# Reading a minibinder interface on an ArsR family transcriptional regulator

The target, a bacterial ArsR family transcriptional regulator: MADRKTLIREYKERPKPAGVFQVKNNANGKIYLASSLNVEGSLNKQEFMLSSGAHRNKALQADWKKFGRYQFTFEILQIVKITEDPGFNVKDELSLLEEIWLEELEPVGDKGYNVNEKIREV

The starting design, a 68-residue minibinder: QRLSRSRLERLVRLFERLARRLPKRPEVRELMQQFLKNGGSFGDGEEFKAILRKIIEIYFEEREEEKQ

The site is a mostly helical, strongly acidic stretch of the target, where D92, E93, E99 and E103 surround the hydrophobic L96, L97 and I100. Target Q78 lies on a nearby strand, and K81, D85, E106 and E117 lie in loops. The binder meets this surface with helices 1 and 3.

All structures and binding outcomes here are computational estimates, and none has been measured. Each candidate is made from, and compared with, the parent sequence, meaning the best design so far.

## Helices 1 and 3 across the hydrophobic patch

L14F, within the binding region of helix 1, is predicted to strongly disfavor binding. Binder L14 rests against target E99, whereas the phenylalanine candidate cannot be placed reliably on the target. The rigid ring may be too bulky for the space. The parent sequence keeps L14.

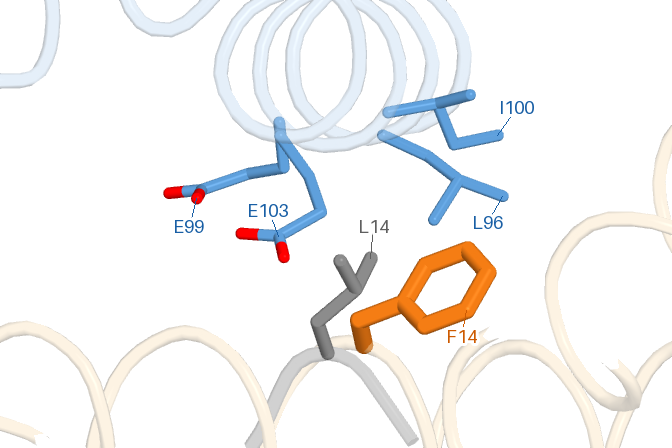
L14F laid onto the parent sequence's pose, with the old side chain gray, the new one orange, and target L96, E99, I100 and E103 blue. Only one of the repeated predictions is pictured each time, with dashes for its possible hydrogen bonds; a bond that most other predictions lack is treated as absent in the text.

With L14A applied, predicted binding is greatly reduced. Again no dependable arrangement emerges, and L14 stays. Alanine is probably too short to reach target E99. Since a larger and a smaller side chain both fare badly, the position seems to need leucine's size and shape.

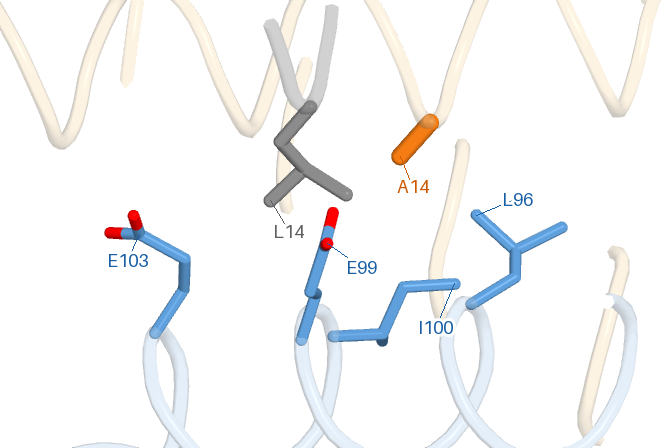
L14A beside target L96, E99, I100 and E103.

With Y59H, the modelled complex seems more loosely bound. On helix 3, binder Y59 lies against target L97 and I100. Histidine keeps the I100 contact and hydrogen-bonds to target Q78, but loses L97. The new polar bond apparently does not repay the lost hydrophobic cover, so Y59 stays.

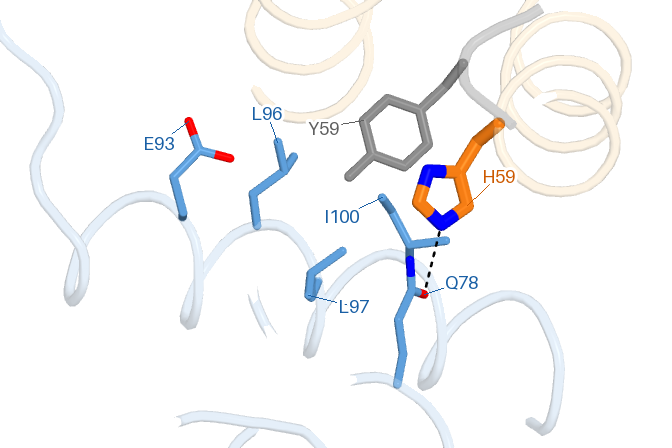
Y59H with target Q78, E93, L96, L97 and I100.

The E66P variant is predicted to bind about equally well. Binder E66, near the end of helix 3, only grazes target K81, and proline makes no lasting contact. Proline disrupts helices, but that may matter little so near the terminus. The change is not carried forward.

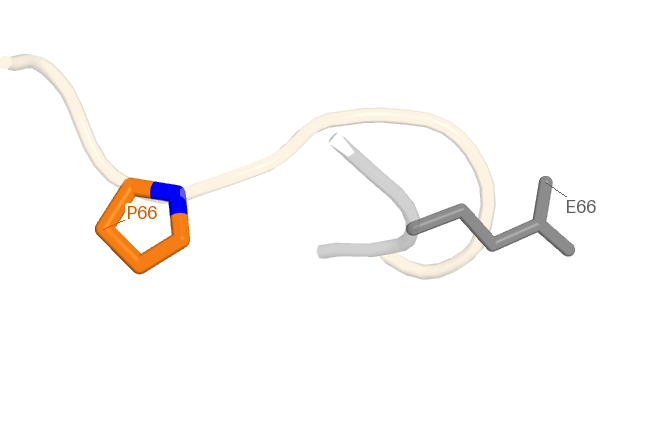
E66P, with the old binder laid onto the new pose and no target residue close enough to draw.

Predicted consequence of R10K/L18A/R21L: greatly weakened binding. In the parent sequence, these helix 1 residues all engage the target: R10 forms a salt bridge with target E117, L18 covers target L96 and I100, and R21 pairs with target D92 and E93 while leaning on L96. The candidate has no reliable placement and is dropped. Losing both packing and charge pairing is a plausible cause, but no single change can be blamed.

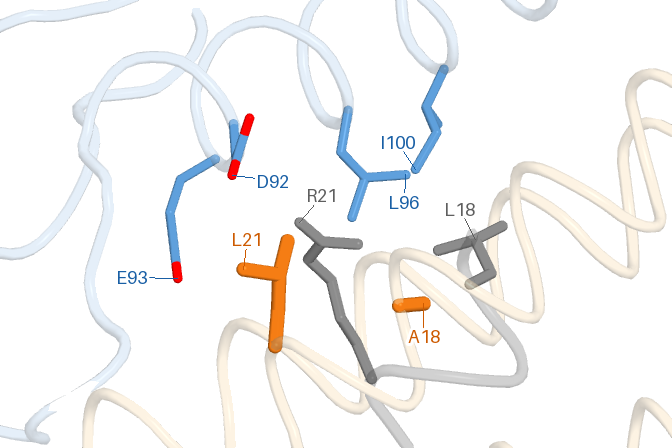
R21L and L18A with target D92, E93, L96 and I100.

## The acidic rim and the surrounding scaffold

In the presence of Q33A, computed binding appears enhanced. Position 33 is on binder helix 2, where neither glutamine nor alanine holds a target contact, so contacts do not explain the gain. Alanine's preference for helices might steady the fold. This candidate becomes the parent sequence.

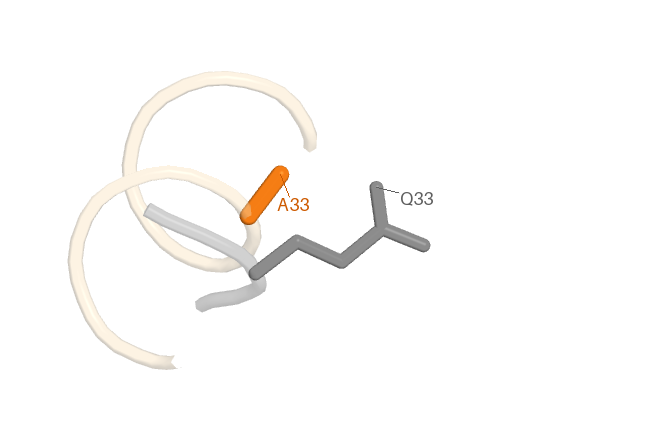
Q33A, with no target residue close enough to draw.

L11R/R53K/R63Q, spread over the two binding helices, is predicted to favor binding. Binder L11 lies against target E103; arginine preserves that packing and adds salt bridges to target E103 and E106. Its hydrocarbon stem and positive tip suit this acidic rim. Binder position 53 has no lasting contact before or after. Binder R63, which in this parent sequence hydrogen-bonds to the backbone of target L77 and rests on Q78, gives way to a glutamine that just brushes target K81.

The binder also shifts. Its L14 gains target I100 and E103, and its R17 gains a salt bridge to target D92, while binder R7 and I56 lose target E103 and binder Y59 loses a hydrogen bond to target Q78. R11 is an appealing explanation, but this candidate cannot separate the changes. All three are carried forward.

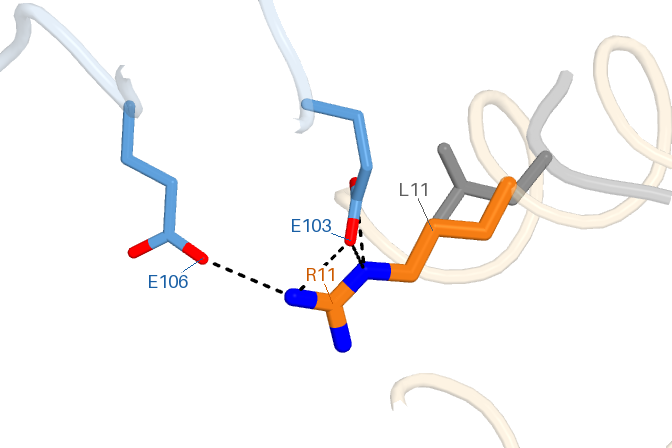
L11R beside target E103 and E106.

With E57K applied, binding is predicted to be enhanced. Neither side chain at this helix 3 position engages the target steadily, though a hydrogen bond appears elsewhere, between binder S6 and target E117. Swapping a negative charge for a positive one may improve long-range attraction to the acidic site. K57 joins the parent sequence.

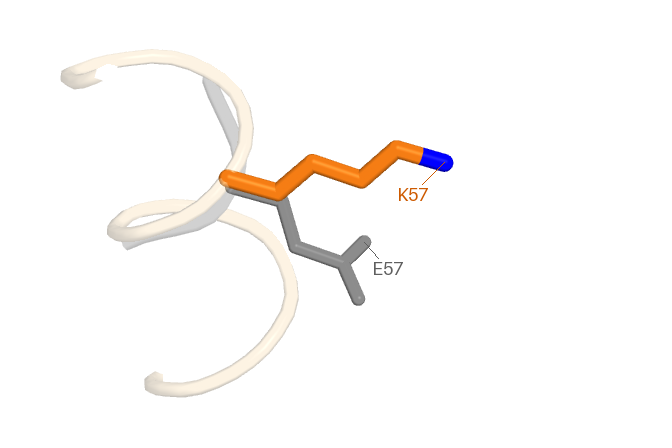
E57K, with no target residue within drawing distance.

## Along the target helix from D92 to E103

With I56V, the modelled complex seems far more loosely bound. Both side chains sit against target I100 from helix 3, and the hydrogen bond from binder S6 to target E117 disappears. These contacts hardly account for so large a drop. Valine is one carbon smaller and may fill the space less snugly. I56 stays.

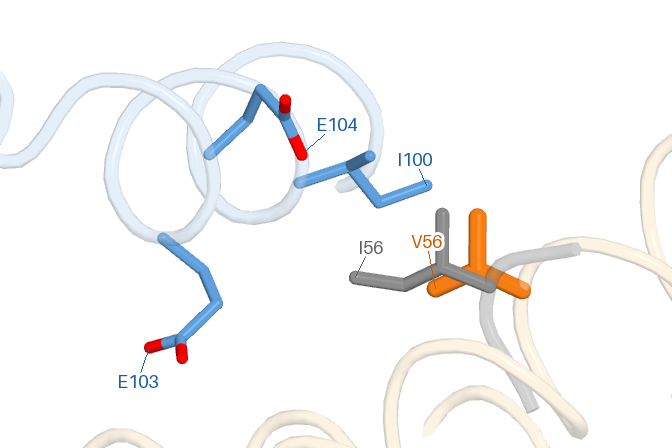
I56V with target I100, E103 and E104.

The L52M variant is expected to bind worse. Methionine, like leucine, reaches target E103 from helix 3. Helix 1, however, loses the S6 bond to target E117, the R13 salt bridge to target E99 and the packing of R17 against target S95. A flexible, unbranched chain may seat the binder less precisely, and the parent sequence keeps L52.

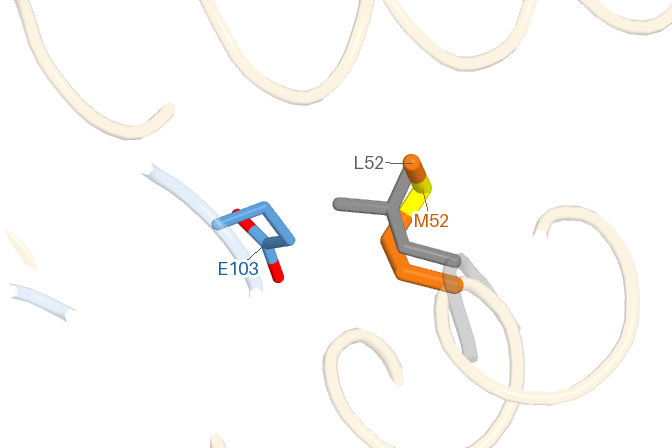
L52M beside target E103.

Predicted consequence of R17Y: sharply weakened binding. From helix 1, R17 forms salt bridges with target D92 and E99, hydrogen-bonds to the D92 backbone and to S95, and lies along S95 and L96. Tyrosine retains only the L96 contact, and the binder shifts. Binder I56, Y59 and F60 pick up target E103, Q78 and W101, respectively, while binder S6, R13 and L14 let go of target E117, E99 and E103. A neutral ring apparently cannot replace arginine's polar network, so R17 stays.

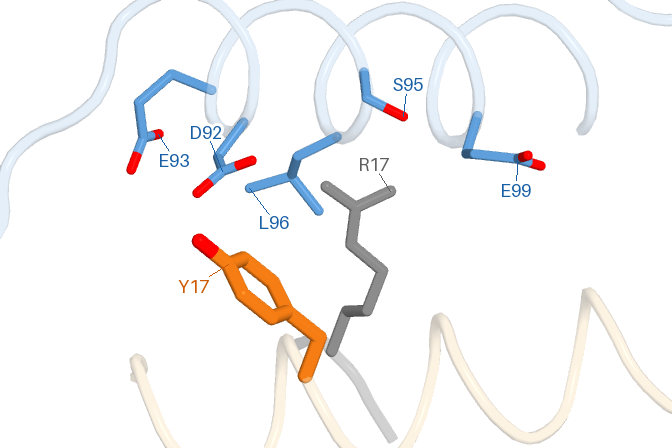
R17Y with target D92, E93, S95, L96 and E99.

In the presence of R11M/E47A/F48A, computed binding appears diminished. Methionine gives up the R11 salt bridges to target E103 and E106 and only skims E103. Binder R7 regains its pairing with target E103, and binder S6 loses target E117. Positions 47 and 48 on helix 3 hold no target contact in either form. The result fits a useful role for R11, although removing F48 could also disturb the binder's fold. None of these changes is kept.

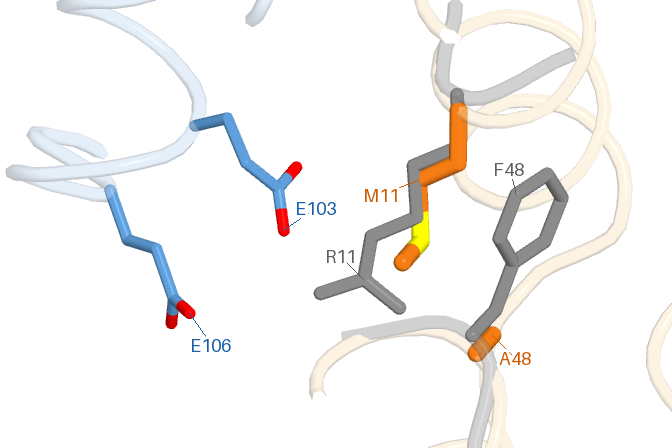
R11M and F48A with target E103 and E106.

## The binder's loop, helix 2 and the length of helix 3

S41L, in a binder loop, is predicted to disfavor binding. Neither residue has a steady target contact, yet the interface changes: binder I56 and Y59 gain target E103 and L97, while binder S6, R13 and L14 lose target E117, E99 and E103. The loop may influence how the two binding helices are presented. S41 stays.

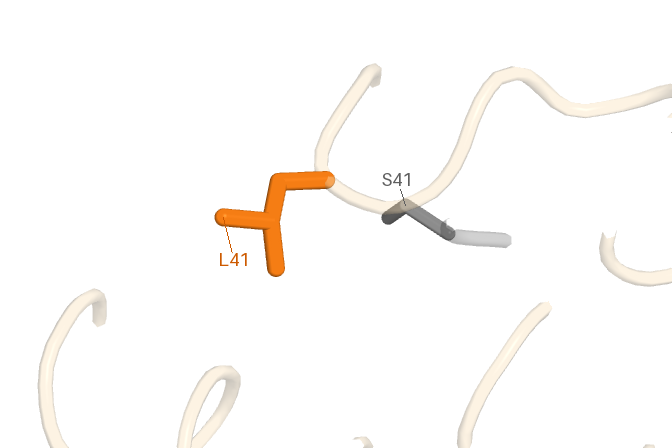
S41L, with the old binder laid onto the new pose and no target residue near enough to show.

With E66Q applied, predicted binding is maintained. Glutamine removes the negative charge that binder E66 holds near target D85, but makes no lasting contact itself, and binder S6 loses its bond to target E117. As with proline, this end of helix 3 seems tolerant. The parent sequence is unchanged.

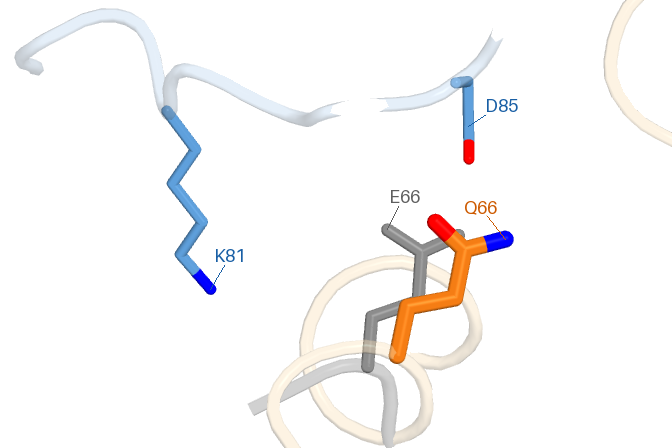
E66Q with target K81 and D85.

With E9R/A50G/E65D, the modelled complex seems more loosely bound. Position 9 on helix 1 and positions 50 and 65 on helix 3 have no steady target contact before or after. Elsewhere, binder S6 loses target E117, and binder R17 no longer rests against target S95. Glycine and aspartate are poorer helix formers than the residues they replace, which might contribute, but the changes are not separated. The candidate is set aside.

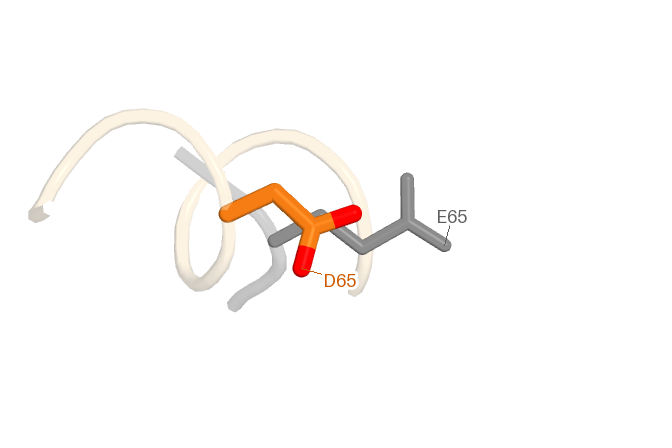
E65D, with no target residue close enough to draw.

The Q34E variant is predicted to bind worse. Neither residue engages the target from helix 2. The only contact difference, binder E66 no longer lying near the like charge of target D85, does not explain the decline. Extra negative charge may be unwelcome near an acidic site. Q34 stays.

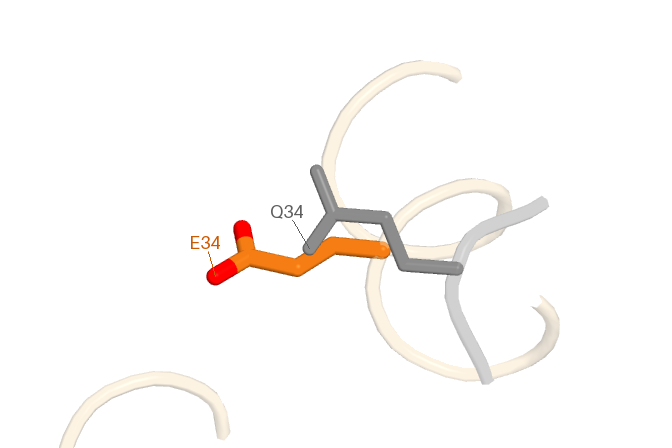
Q34E, with no target residue within drawing distance.

Predicted consequence of L52H: greatly weakened binding. Binder L52 sits against target E103, which histidine scarcely reaches. The bond from binder S6 to target E117 and the packing of binder R17 against target S95 also vanish. Together with the methionine result, this suggests that both nonpolar character and leucine's shape matter here. L52 is retained.

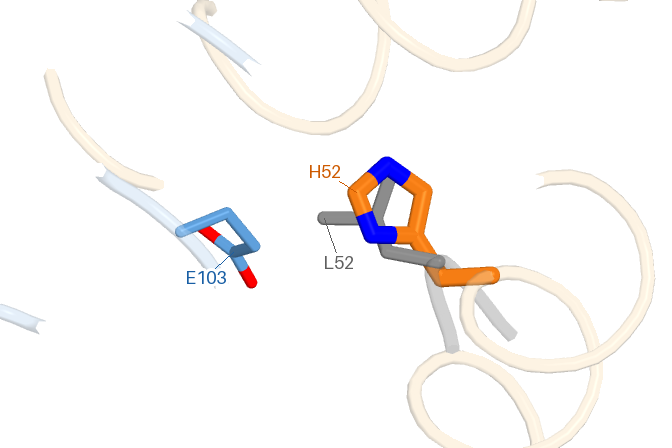
L52H beside target E103.

In the presence of E9R/G43I/E61Q, computed binding appears diminished. These positions, in helix 1, a loop and helix 3, make no lasting target contact in either form. Binder I56, Y59 and F60 gain packing against target E103, L97 and W101, while helix 1 loses the S6 bond to target E117, the R13 bridge to target E99 and R17's packing against target S95. Replacing a flexible loop glycine may strain the fold, though that change is not isolated. A more positive binder evidently does not guarantee a gain, and the candidate is dropped.

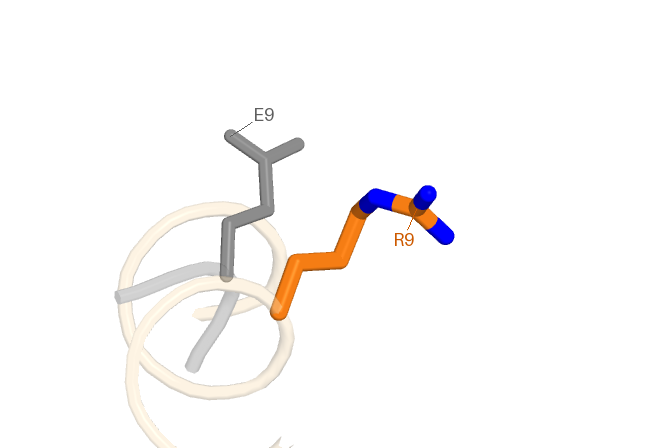
E9R, with no target residue near enough to show.

K67W, at the end of helix 3, is predicted to have a neutral influence on binding. The lysine only brushes target K81, and tryptophan finds no steady partner. Binder S6 loses target E117, and binder E66 no longer sits near target D85. The large ring probably has little to cover here, and the change is not kept.

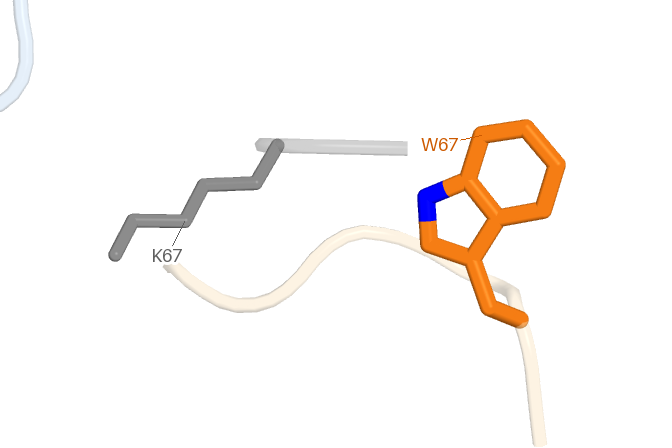
K67W, with the old binder laid onto the new pose and no target residue close enough to draw.

## The whole interface

The best design carries L11R/Q33A/R53K/E57K/R63Q. It is predicted to bind far better than the starting design, and its interface is modelled with confidence.

Its sequence: QRLSRSRLERRVRLFERLARRLPKRPEVRELMAQFLKNGGSFGDGEEFKAILKKIIKIYFEEQEEEKQ

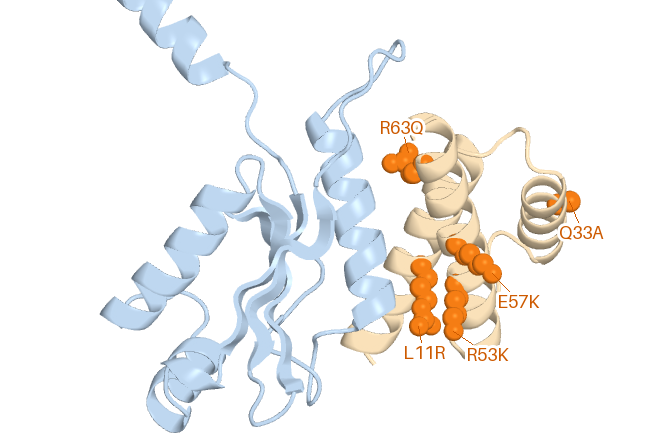
The final complex, with the target pale blue, the binder pale orange and the side chains that differ from the start as orange spheres.

The predictions favor a closely fitted hydrophobic center. Binder L14, L18, I56, Y59 and F60 together cover target L96, L97 and I100, while binder L52 rests against target E103. Leucine is preferred at 14 and 52, isoleucine at 56 and tyrosine at 59 over the alternatives tried.

Around that center, they favor arginines on helix 1 facing the target's acids: R10 with E103, R11 with E103 and E106, R13 with E99, R17 with D92 and E99, and R21 with D92 and E93. The evidence is most direct for R17. The bond from binder S6 to target E117 seems less important, since it also disappears in neutral candidates. Away from the interface, alanine at binder position 33 and lysine at 57 improve predicted binding, while 66 and 67 tolerate change without benefit.

The predictions argue against resizing the central hydrophobic side chains, replacing them with histidine, or stripping charge from the interface arginines. They also suggest caution with added acid on helix 2 and with bulky hydrophobic residues in the loop before helix 3.